# Exploring substitutions in a minibinder against shikimate kinase

The starting design is a helical, 94-residue minibinder that rests three of its helices against shikimate kinase from a Planctomycetota bacterium. All structures and binding changes here are computed predictions, not measurements.

Target sequence: MADPRANLYLIGYRGSGKTSIAPFLASALGFDWVDTDHQIEASLNEPISSFFARAGEANFRQIESDTIRAVAKSTRQVVSLGGGAVLDPANQAILCNTGKIVWLDCPVEVLVKRLRADQTQGPGRPPLTSLGVVEEIASVLQIREPIYRSLADLIVPTGSSSPEVLASQIARWWIRTVEPPKSQE

Starting design: MARRFSERVRRIMKRVSDNERELIEIFRPQSAEMNIEQLEKRLDDIEEQLDSLEEKLERSEGVSDADLEKKARIYNRFSAAYEALKEILEERQN

Predicted complex (target, then binder):
């Protein structure tokens, strides 16, 4: 199979900026944008949370892998992946064989601040779920971070720059690494 | 499963070794959700993936060390997933 151009895969924990960065990045590169969670929901005709509750994680991961395999048959796409998608080595192999991987590395502190900023101010004690969320994020990232780091062709810290600035940075890297520097003229 | 890697690939495999036990523990919870038929099908699929990666690792001509390291890490993760599934399957067949 000839693959004239690679896909650009965005990986990272939920809230790392994949959805906010992807449209700007796709526009800058002239690529299509695909979100695998959206593709899954379209194919299931129900929310992922509903499917997960009804059919369980193992069945969801199978659908997720099938979706990634189908998406990877096309080229010149910015693909936003679910945060757990790369835990399956079959998905890792597909991504590495069909494109370049960008890890959006959002520090735990920033993710926690984003969650707390969504809570309205309130008197009294903090919700128990906010403590559980901090521990959950840290625990999940400890497991996932070595995998993200090993797969990434580019690591992009996302805690302080705007999505547009980050998209421009990634697009410049892509052009330098995958395409001739003058092809955009 | 007998695997014969070149010395270059063996050095890379040693350099990129992850803690196999930690990897197995990542895969066991998801494997435990599967029924026996699903487990057996997944094992077959992983065997095919391992065979494919072995061929790619053996054909290292023109492939950078960095790309081989990435493939080797994926191979190790498939191997750990295989072991996790086998452990679960054996536990149920006793």
């Amino acid at each position: 199979m000839a693959d004239p151009r690679a896909n650009l895969y965005l990986i990272g924990y939920r809230g790392s900026g994949k959805t906010s960065i992807a449209p700007f990045l796709a526009s800058a590169l002239g690529f299509d944008w695909v979100d695998t969670d959206h593709q899954i929901e379209a194919s299931l005709n129900e929310p992922i949370s509903s499917f997960f509750a009804r059919a369980g994680e193992a069945n969801f991961r199978q659908i997720e892998s099938d979706t990634i395999r189908a998406v990877a048959k096309s080229t010149r796409q910015v693909v936003s992946l679910g945060g757990g998608a790369v835990l399956d080595p079959a998905n890792q192999a597909i991504l590495c064989n069909t494109g370049k991987i960008v890890w959006l590395d959002c520090p735990v502190e920033v993710l926690v601040k984003r969650l707390r900023a969504d809570q309205t101010q309130g008197p009294g004690r903090p919700p128990l779920t906010s403590l559980g969320v901090v521990e959950e994020i840290a625990s999940v990232l400890q497991i996932r971070e070595p995998i993200y780091r090993s797969l990434a062709d580019l690591i992009v810290p996302t805690g302080s720059s705007s999505p547009e600035v980050l998209a421009s940075q990634i697009a410049r890297w892509w052009i330098r690494t995958v395409e001739p520097p003058k092809s955009q003229e | 499963m007998a695997r014969r890697f070149s010395e270059r690939v063996r050095r890379i495999m040693k350099r990129v070794s992850d803690n196999e036990r930690e990897l197995i523990e990542i895969f066991r919870p998801q494997s435990a959700e599967m029924n026996i038929e699903q487990l057996e099908k997944r094992l077959d699929d992983i065997e095919e993936q391992l065979d494919s990666l072995e061929e790619k690792l053996e054909r290292s001509e023109g492939v950078s060390d960095a790309d081989l390291e990435k493939k080797a890490r994926i191979y190790n993760r498939f191997s750990a997933a295989y072991e996790a599934l086998k452990e679960i399957l054996e536990e149920r067949q006793n």

On binder helix 4, K70, I74, R77 and F78 cover a target patch that includes P89, Q92, A93, C96 and L151. From helix 3, Q38 hydrogen-bonds to target N59 and R42 forms a salt bridge with target D88. From helix 2, I26 touches target I143, F27 meets target P89, and Q30 and E33 lie by target E57.

## Step 1: E33K and R77T

Problem: Do E33K and R77T give this binder better affinity than the starting design has?

Solution: No, predicted affinity is far poorer, and the variant cannot be placed reliably. Binder E33 had hydrogen-bonded to the backbone of target E57 and A58, while binder R77 touched target P89 and I147 and hydrogen-bonded to Q92 and S150. Threonine is probably too short to do the same, but either substitution could be responsible. Neither is kept.

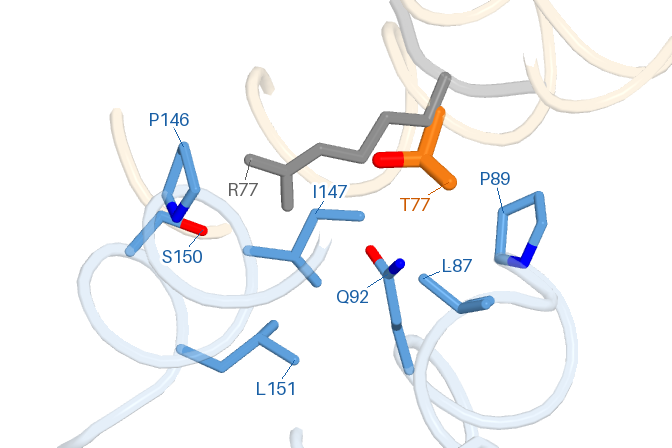
R77T overlaid on the earlier pose, with the old side chain gray, the new one orange, and target residues including P89, Q92 and S150 blue. Here and below, any dashes link polar atoms that lie close in one sampled model; the text counts only contacts that most of the models share.

## Step 2: L23F

Problem: Relative to the starting design, is the L23F variant a tighter or a looser binder?

Solution: Much looser, by prediction. On helix 2, leucine has no lasting target contact, whereas phenylalanine reaches target I147. Binder D45 gains a salt bridge to target R69, but binder K41 nears that same positive charge and binder R77 leaves target P89. The ring may unsettle the surrounding fit, and L23 stays.

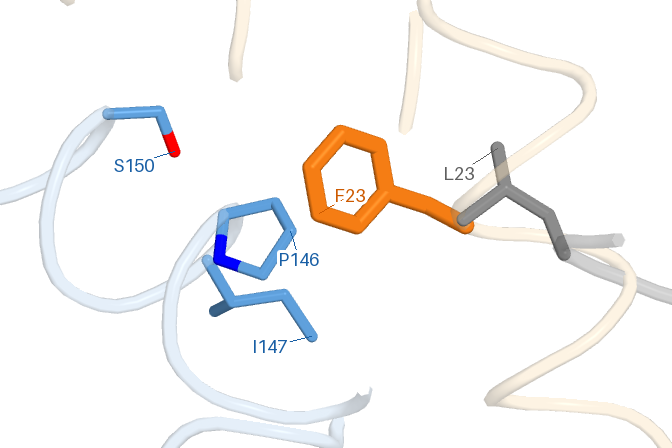
L23F beside target P146, I147 and S150.

## Step 3: I26W and L53E

Problem: Does the variant with I26W and L53E lose affinity for the target?

Solution: No, it gains predicted affinity. On helix 2, position 26 trades target I143 for L87 and D88, while on helix 3 the new E53 grazes target A93, where leucine had no regular partner. Tryptophan's broad ring may cover more surface, though the two effects cannot be separated. Both substitutions carry forward.

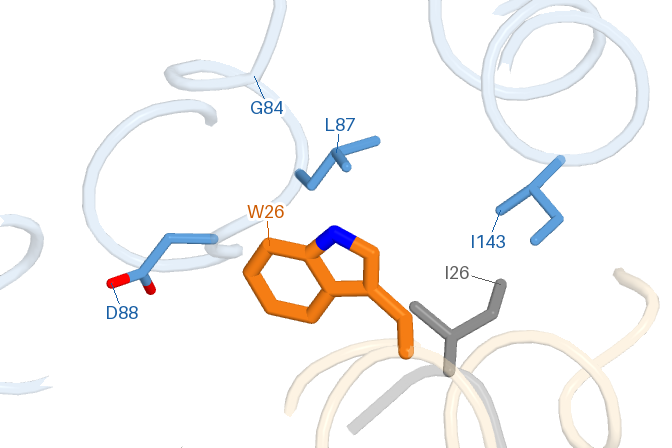
I26W with target L87, D88 and I143.

## Step 4: F78L

Problem: Could F78L give the binder a tighter hold on the target?

Solution: Yes, the modelled hold is tighter. Both side chains sit against target P89 and A90 from helix 4, but with leucine, binder F27, E33 and Q49 gain contact with target P89, A58 and A93, respectively. A smaller hydrophobic group plausibly lets neighbouring helices settle closer. F78L is kept.

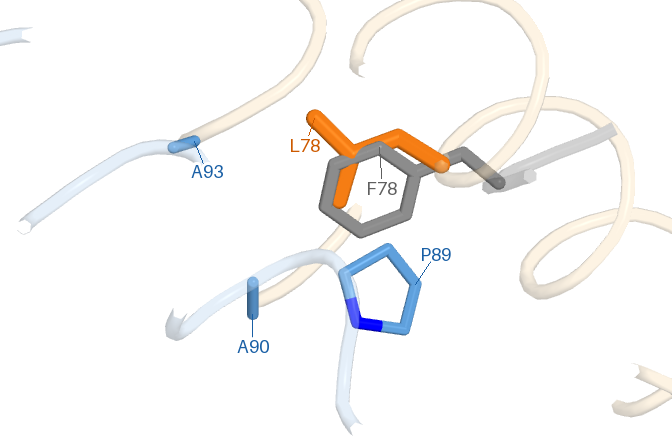
F78L facing target P89, A90 and A93.

## Step 5: F27Y and D45Y

Problem: Could F27Y and D45Y cost the binder some of its grip?

Solution: No, the predicted grip tightens. Position 27 stays against target P89. On helix 3, D45 had no consistent partner, but Y45 lies against target R69 and A90. An aromatic ring suits arginine's flat end and alanine's methyl group, which may outweigh some lost helix 2 contacts. Neither substitution is tested alone, and both join the best design so far.

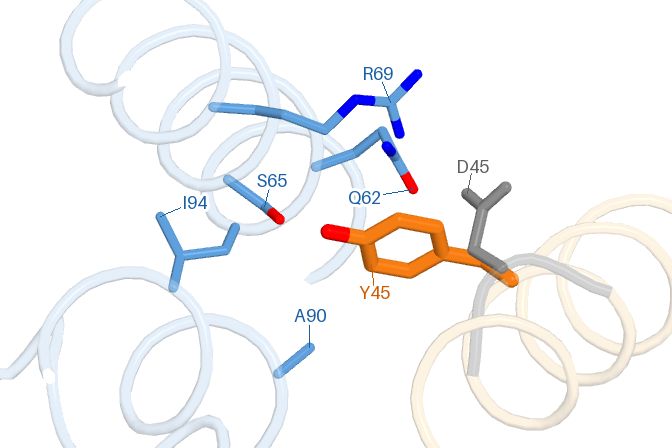
D45Y near target S65, R69 and A90.

## Step 6: E53Y and A81I

Problem: Is the interaction likely to be reinforced by E53Y and A81I?

Solution: No, it is predicted to stay much as it is. Binder E53 by now rests on target A93 and hydrogen-bonds to N97; tyrosine touches both and bonds to the A93 backbone instead. On helix 4, I81 meets target P89 more fully than alanine did, but binder Y27 loses that proline. These exchanges may cancel, and the pair is dropped.

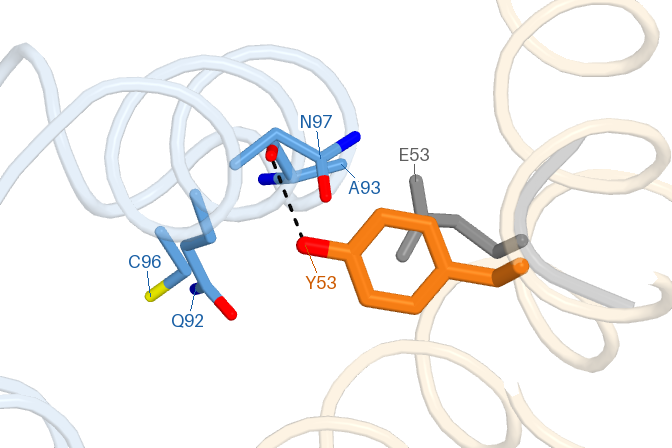
E53Y alongside target A93 and N97.

## Step 7: I74V

Problem: Does I74V give better affinity than the best design so far has?

Solution: No, computed affinity is about equal. Valine keeps this helix 4 position against target Q92 and A93 but no longer reaches C96 or L151. Those outer contacts seem dispensable when a branched hydrophobic side chain remains. I74 is retained.

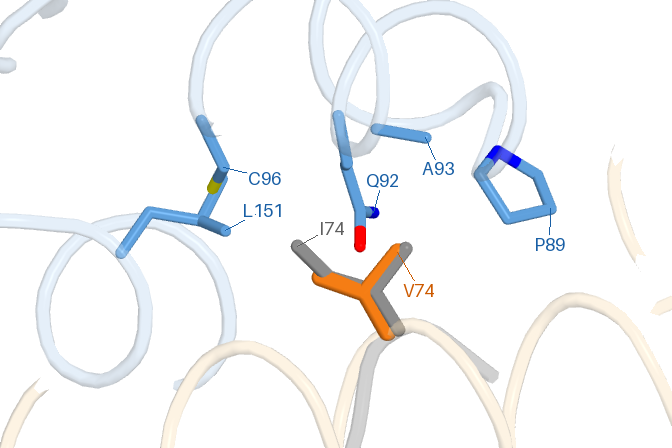
I74V with target Q92, A93, C96 and L151.

## Step 8: D44E and E61S

Problem: Relative to the best design so far, do D44E and E61S make a tighter or a looser binder?

Solution: Neither; predicted affinity roughly matches. Binder position 44, on helix 3, and position 61, in a loop, make no persistent target contact before or after, which probably explains the indifference. Neither substitution is adopted.

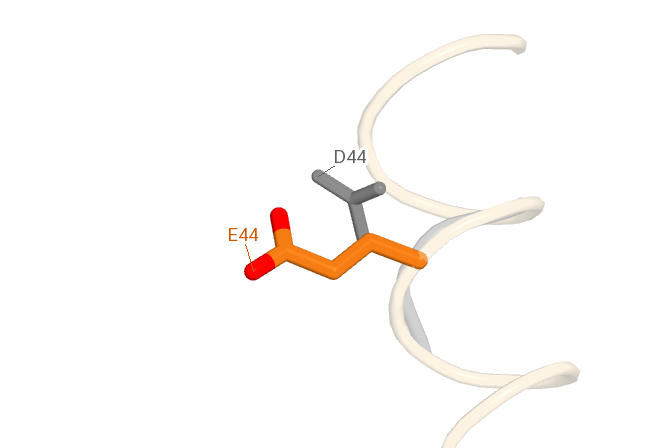
D44E, with no target residue near enough to draw.

## Step 9: L23F and K71F

Problem: Does the variant with L23F and K71F lose affinity?

Solution: Yes, it loses predicted affinity. Binder F23 reaches target P89 and I147, which leucine does not, but on helix 4, F71 gives up lysine's hydrogen bond to target N97 and finds no replacement. L23F was unfavorable alone in step 2, so the lost bond need not be the cause. Both are discarded.

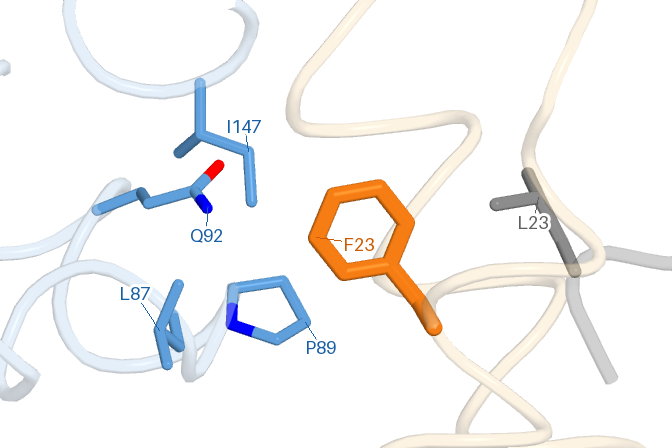
L23F near target P89 and I147, with the old binder overlaid on the new pose.

## Step 10: Q30A and I74R

Problem: Could Q30A and I74R give the binder a tighter hold?

Solution: No, the computed hold is far looser, and no trustworthy bound arrangement emerges. Binder Q30 had no stable contact at this stage, whereas I74 nestled among target Q92, A93, C96 and L151. A long, charged arginine in that largely nonpolar patch is the likelier cause, although it is not tested alone. Neither carries forward.

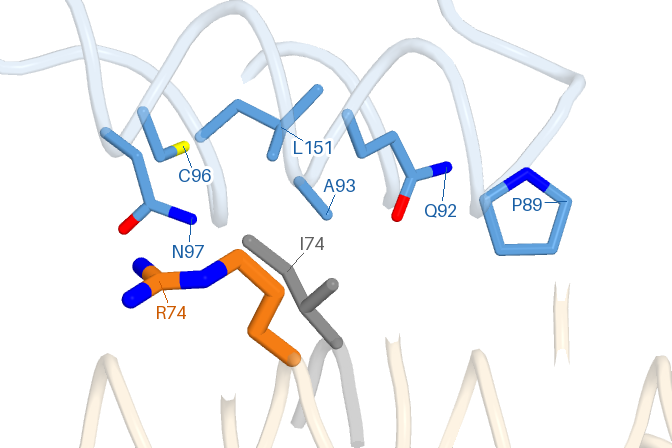
I74R with target Q92, A93, C96 and L151.

## Step 11: D67K

Problem: Could D67K cost the binder some of its grip?

Solution: No, the expected grip stays about as before. On helix 4, D67 sits near the similarly negative target D153. Lysine hydrogen-bonds to the backbone of target C96 but approaches the positive target K100, perhaps swapping one repulsion for another. D67 remains.

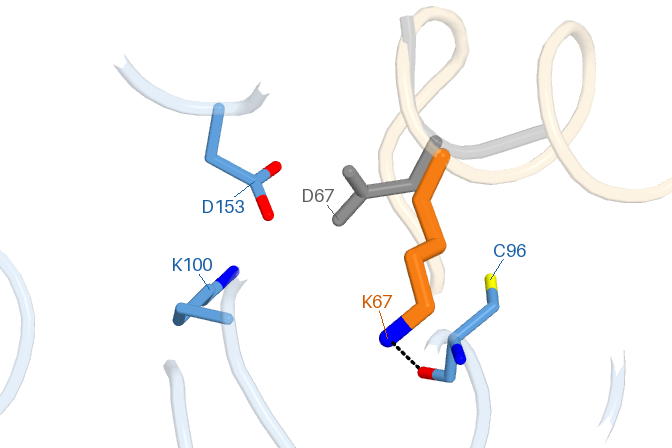
D67K near target C96, K100 and D153.

## Step 12: K56L and K70F

Problem: Is the interaction likely to be reinforced by K56L and K70F?

Solution: No, it is predicted to be undermined. Position 56 on helix 3 touches target N97 either way. Binder F70 still lies against target C96 and L151, but cannot make lysine's hydrogen bond to the L151 backbone or its salt bridge with target D153. Those losses probably outweigh new helix 3 bonds to target R69, though K56L may contribute. The pair is set aside.

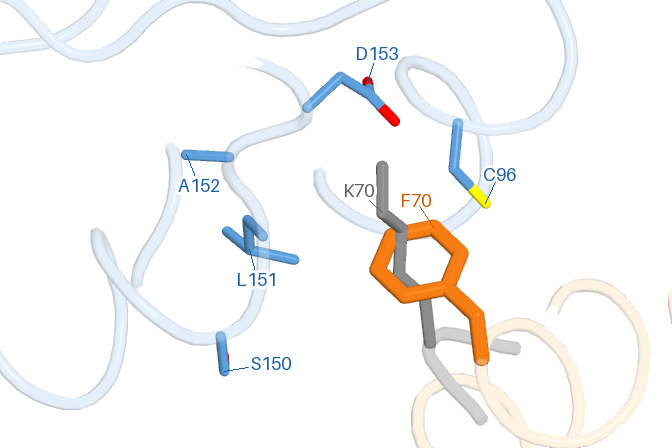
K70F beside target C96, L151 and D153.

## Step 13: Q49G

Problem: Does Q49G give better affinity than the best design so far has?

Solution: No, modelled affinity is about equal. On helix 3, glutamine only brushes target A90, and glycine only brushes A93, so there seems little to lose. Elsewhere, binder K41 gains a salt bridge with target D66, and binder Y45 exchanges target A90 for S65. Q49 stays.

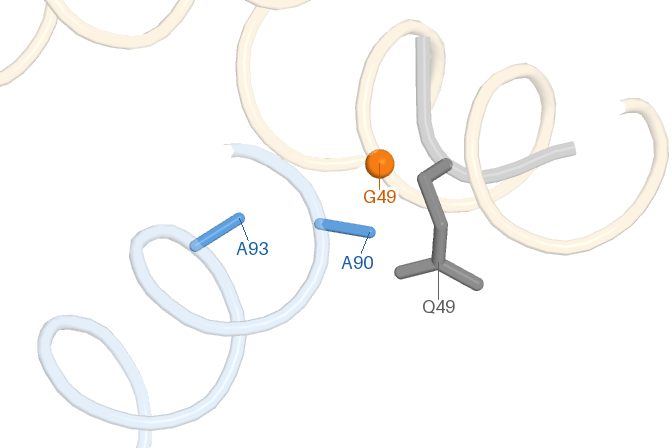
Q49G opposite target A90 and A93.

## Step 14: L78F

Problem: Relative to the best design so far, is the L78F variant a tighter or a looser binder?

Solution: Far looser, in the prediction. Phenylalanine keeps target P89 and A90 and adds A93, while binder Y27 gains a hydrogen bond to the backbone of target L87. These contacts do not explain the loss, but together with step 4 the result suggests the ring fits poorly here. L78 is retained.

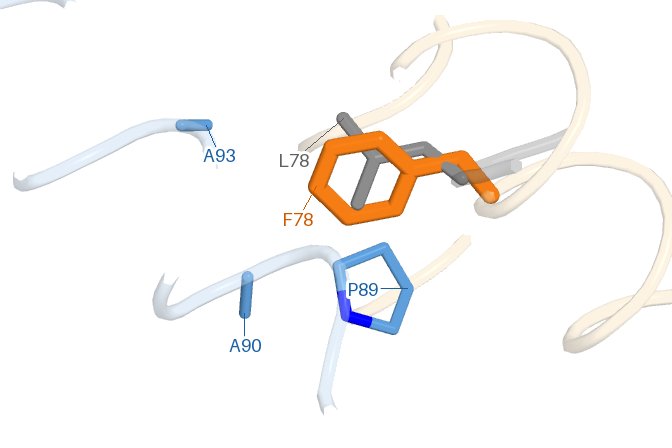
L78F facing target P89, A90 and A93.

## Step 15: E53Q and K71H

Problem: Does the variant with E53Q and K71H lose affinity?

Solution: No, predicted affinity is essentially preserved. Binder Q53 keeps glutamate's contact with target A93 and hydrogen bond to N97, suggesting the charge is unnecessary. Binder H71 touches target C96 instead of bonding to N97, which binder S52 now engages, possibly compensating. Neither substitution is kept.

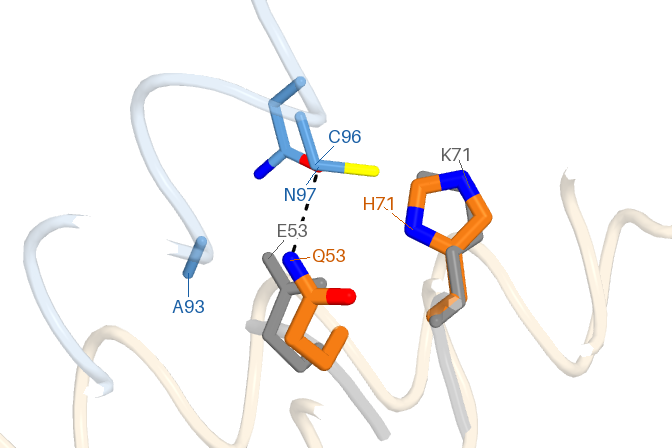
E53Q and K71H around target A93, C96 and N97.

## The final design

The best design overall comes from step 5 and carries I26W, F27Y, D45Y, L53E and F78L. It is predicted to bind far better than the start, with a confidently modelled interface.

Final sequence: MARRFSERVRRIMKRVSDNERELIEWYRPQSAEMNIEQLEKRLDYIEEQLDSEEEKLERSEGVSDADLEKKARIYNRLSAAYEALKEILEERQN

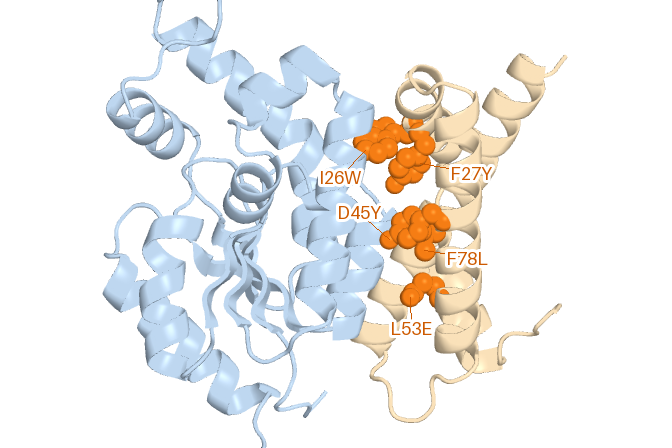
The whole final complex, with the target pale blue, the binder pale orange, and side chains that differ from the start as orange spheres.

## What does this target want from a binder?

The predictions favor compact hydrophobic side chains on helix 4, facing target P89, A90 and A93: leucine at binder position 78, and isoleucine or valine at 74. Around them, they favor keeping long polar side chains, with binder K70 reaching target L151 and D153, and binder R77 reaching target Q92 and S150. Binder Q38 and R42 also keep their polar contacts, but are untested.

Paired substitutions support aromatic residues on the neighbouring helices: binder Y27 on target P89, Y45 on target R69 and A90, and W26, which ends up on target I143 and I147. Position 53 appears to accept glutamate, glutamine or tyrosine beside target N97.

The predictions most clearly disfavor phenylalanine at binder positions 23 and 78, even though it adds contacts. On the weaker evidence of pairs, they also disfavor arginine at 74, threonine at 77 and phenylalanine at 70.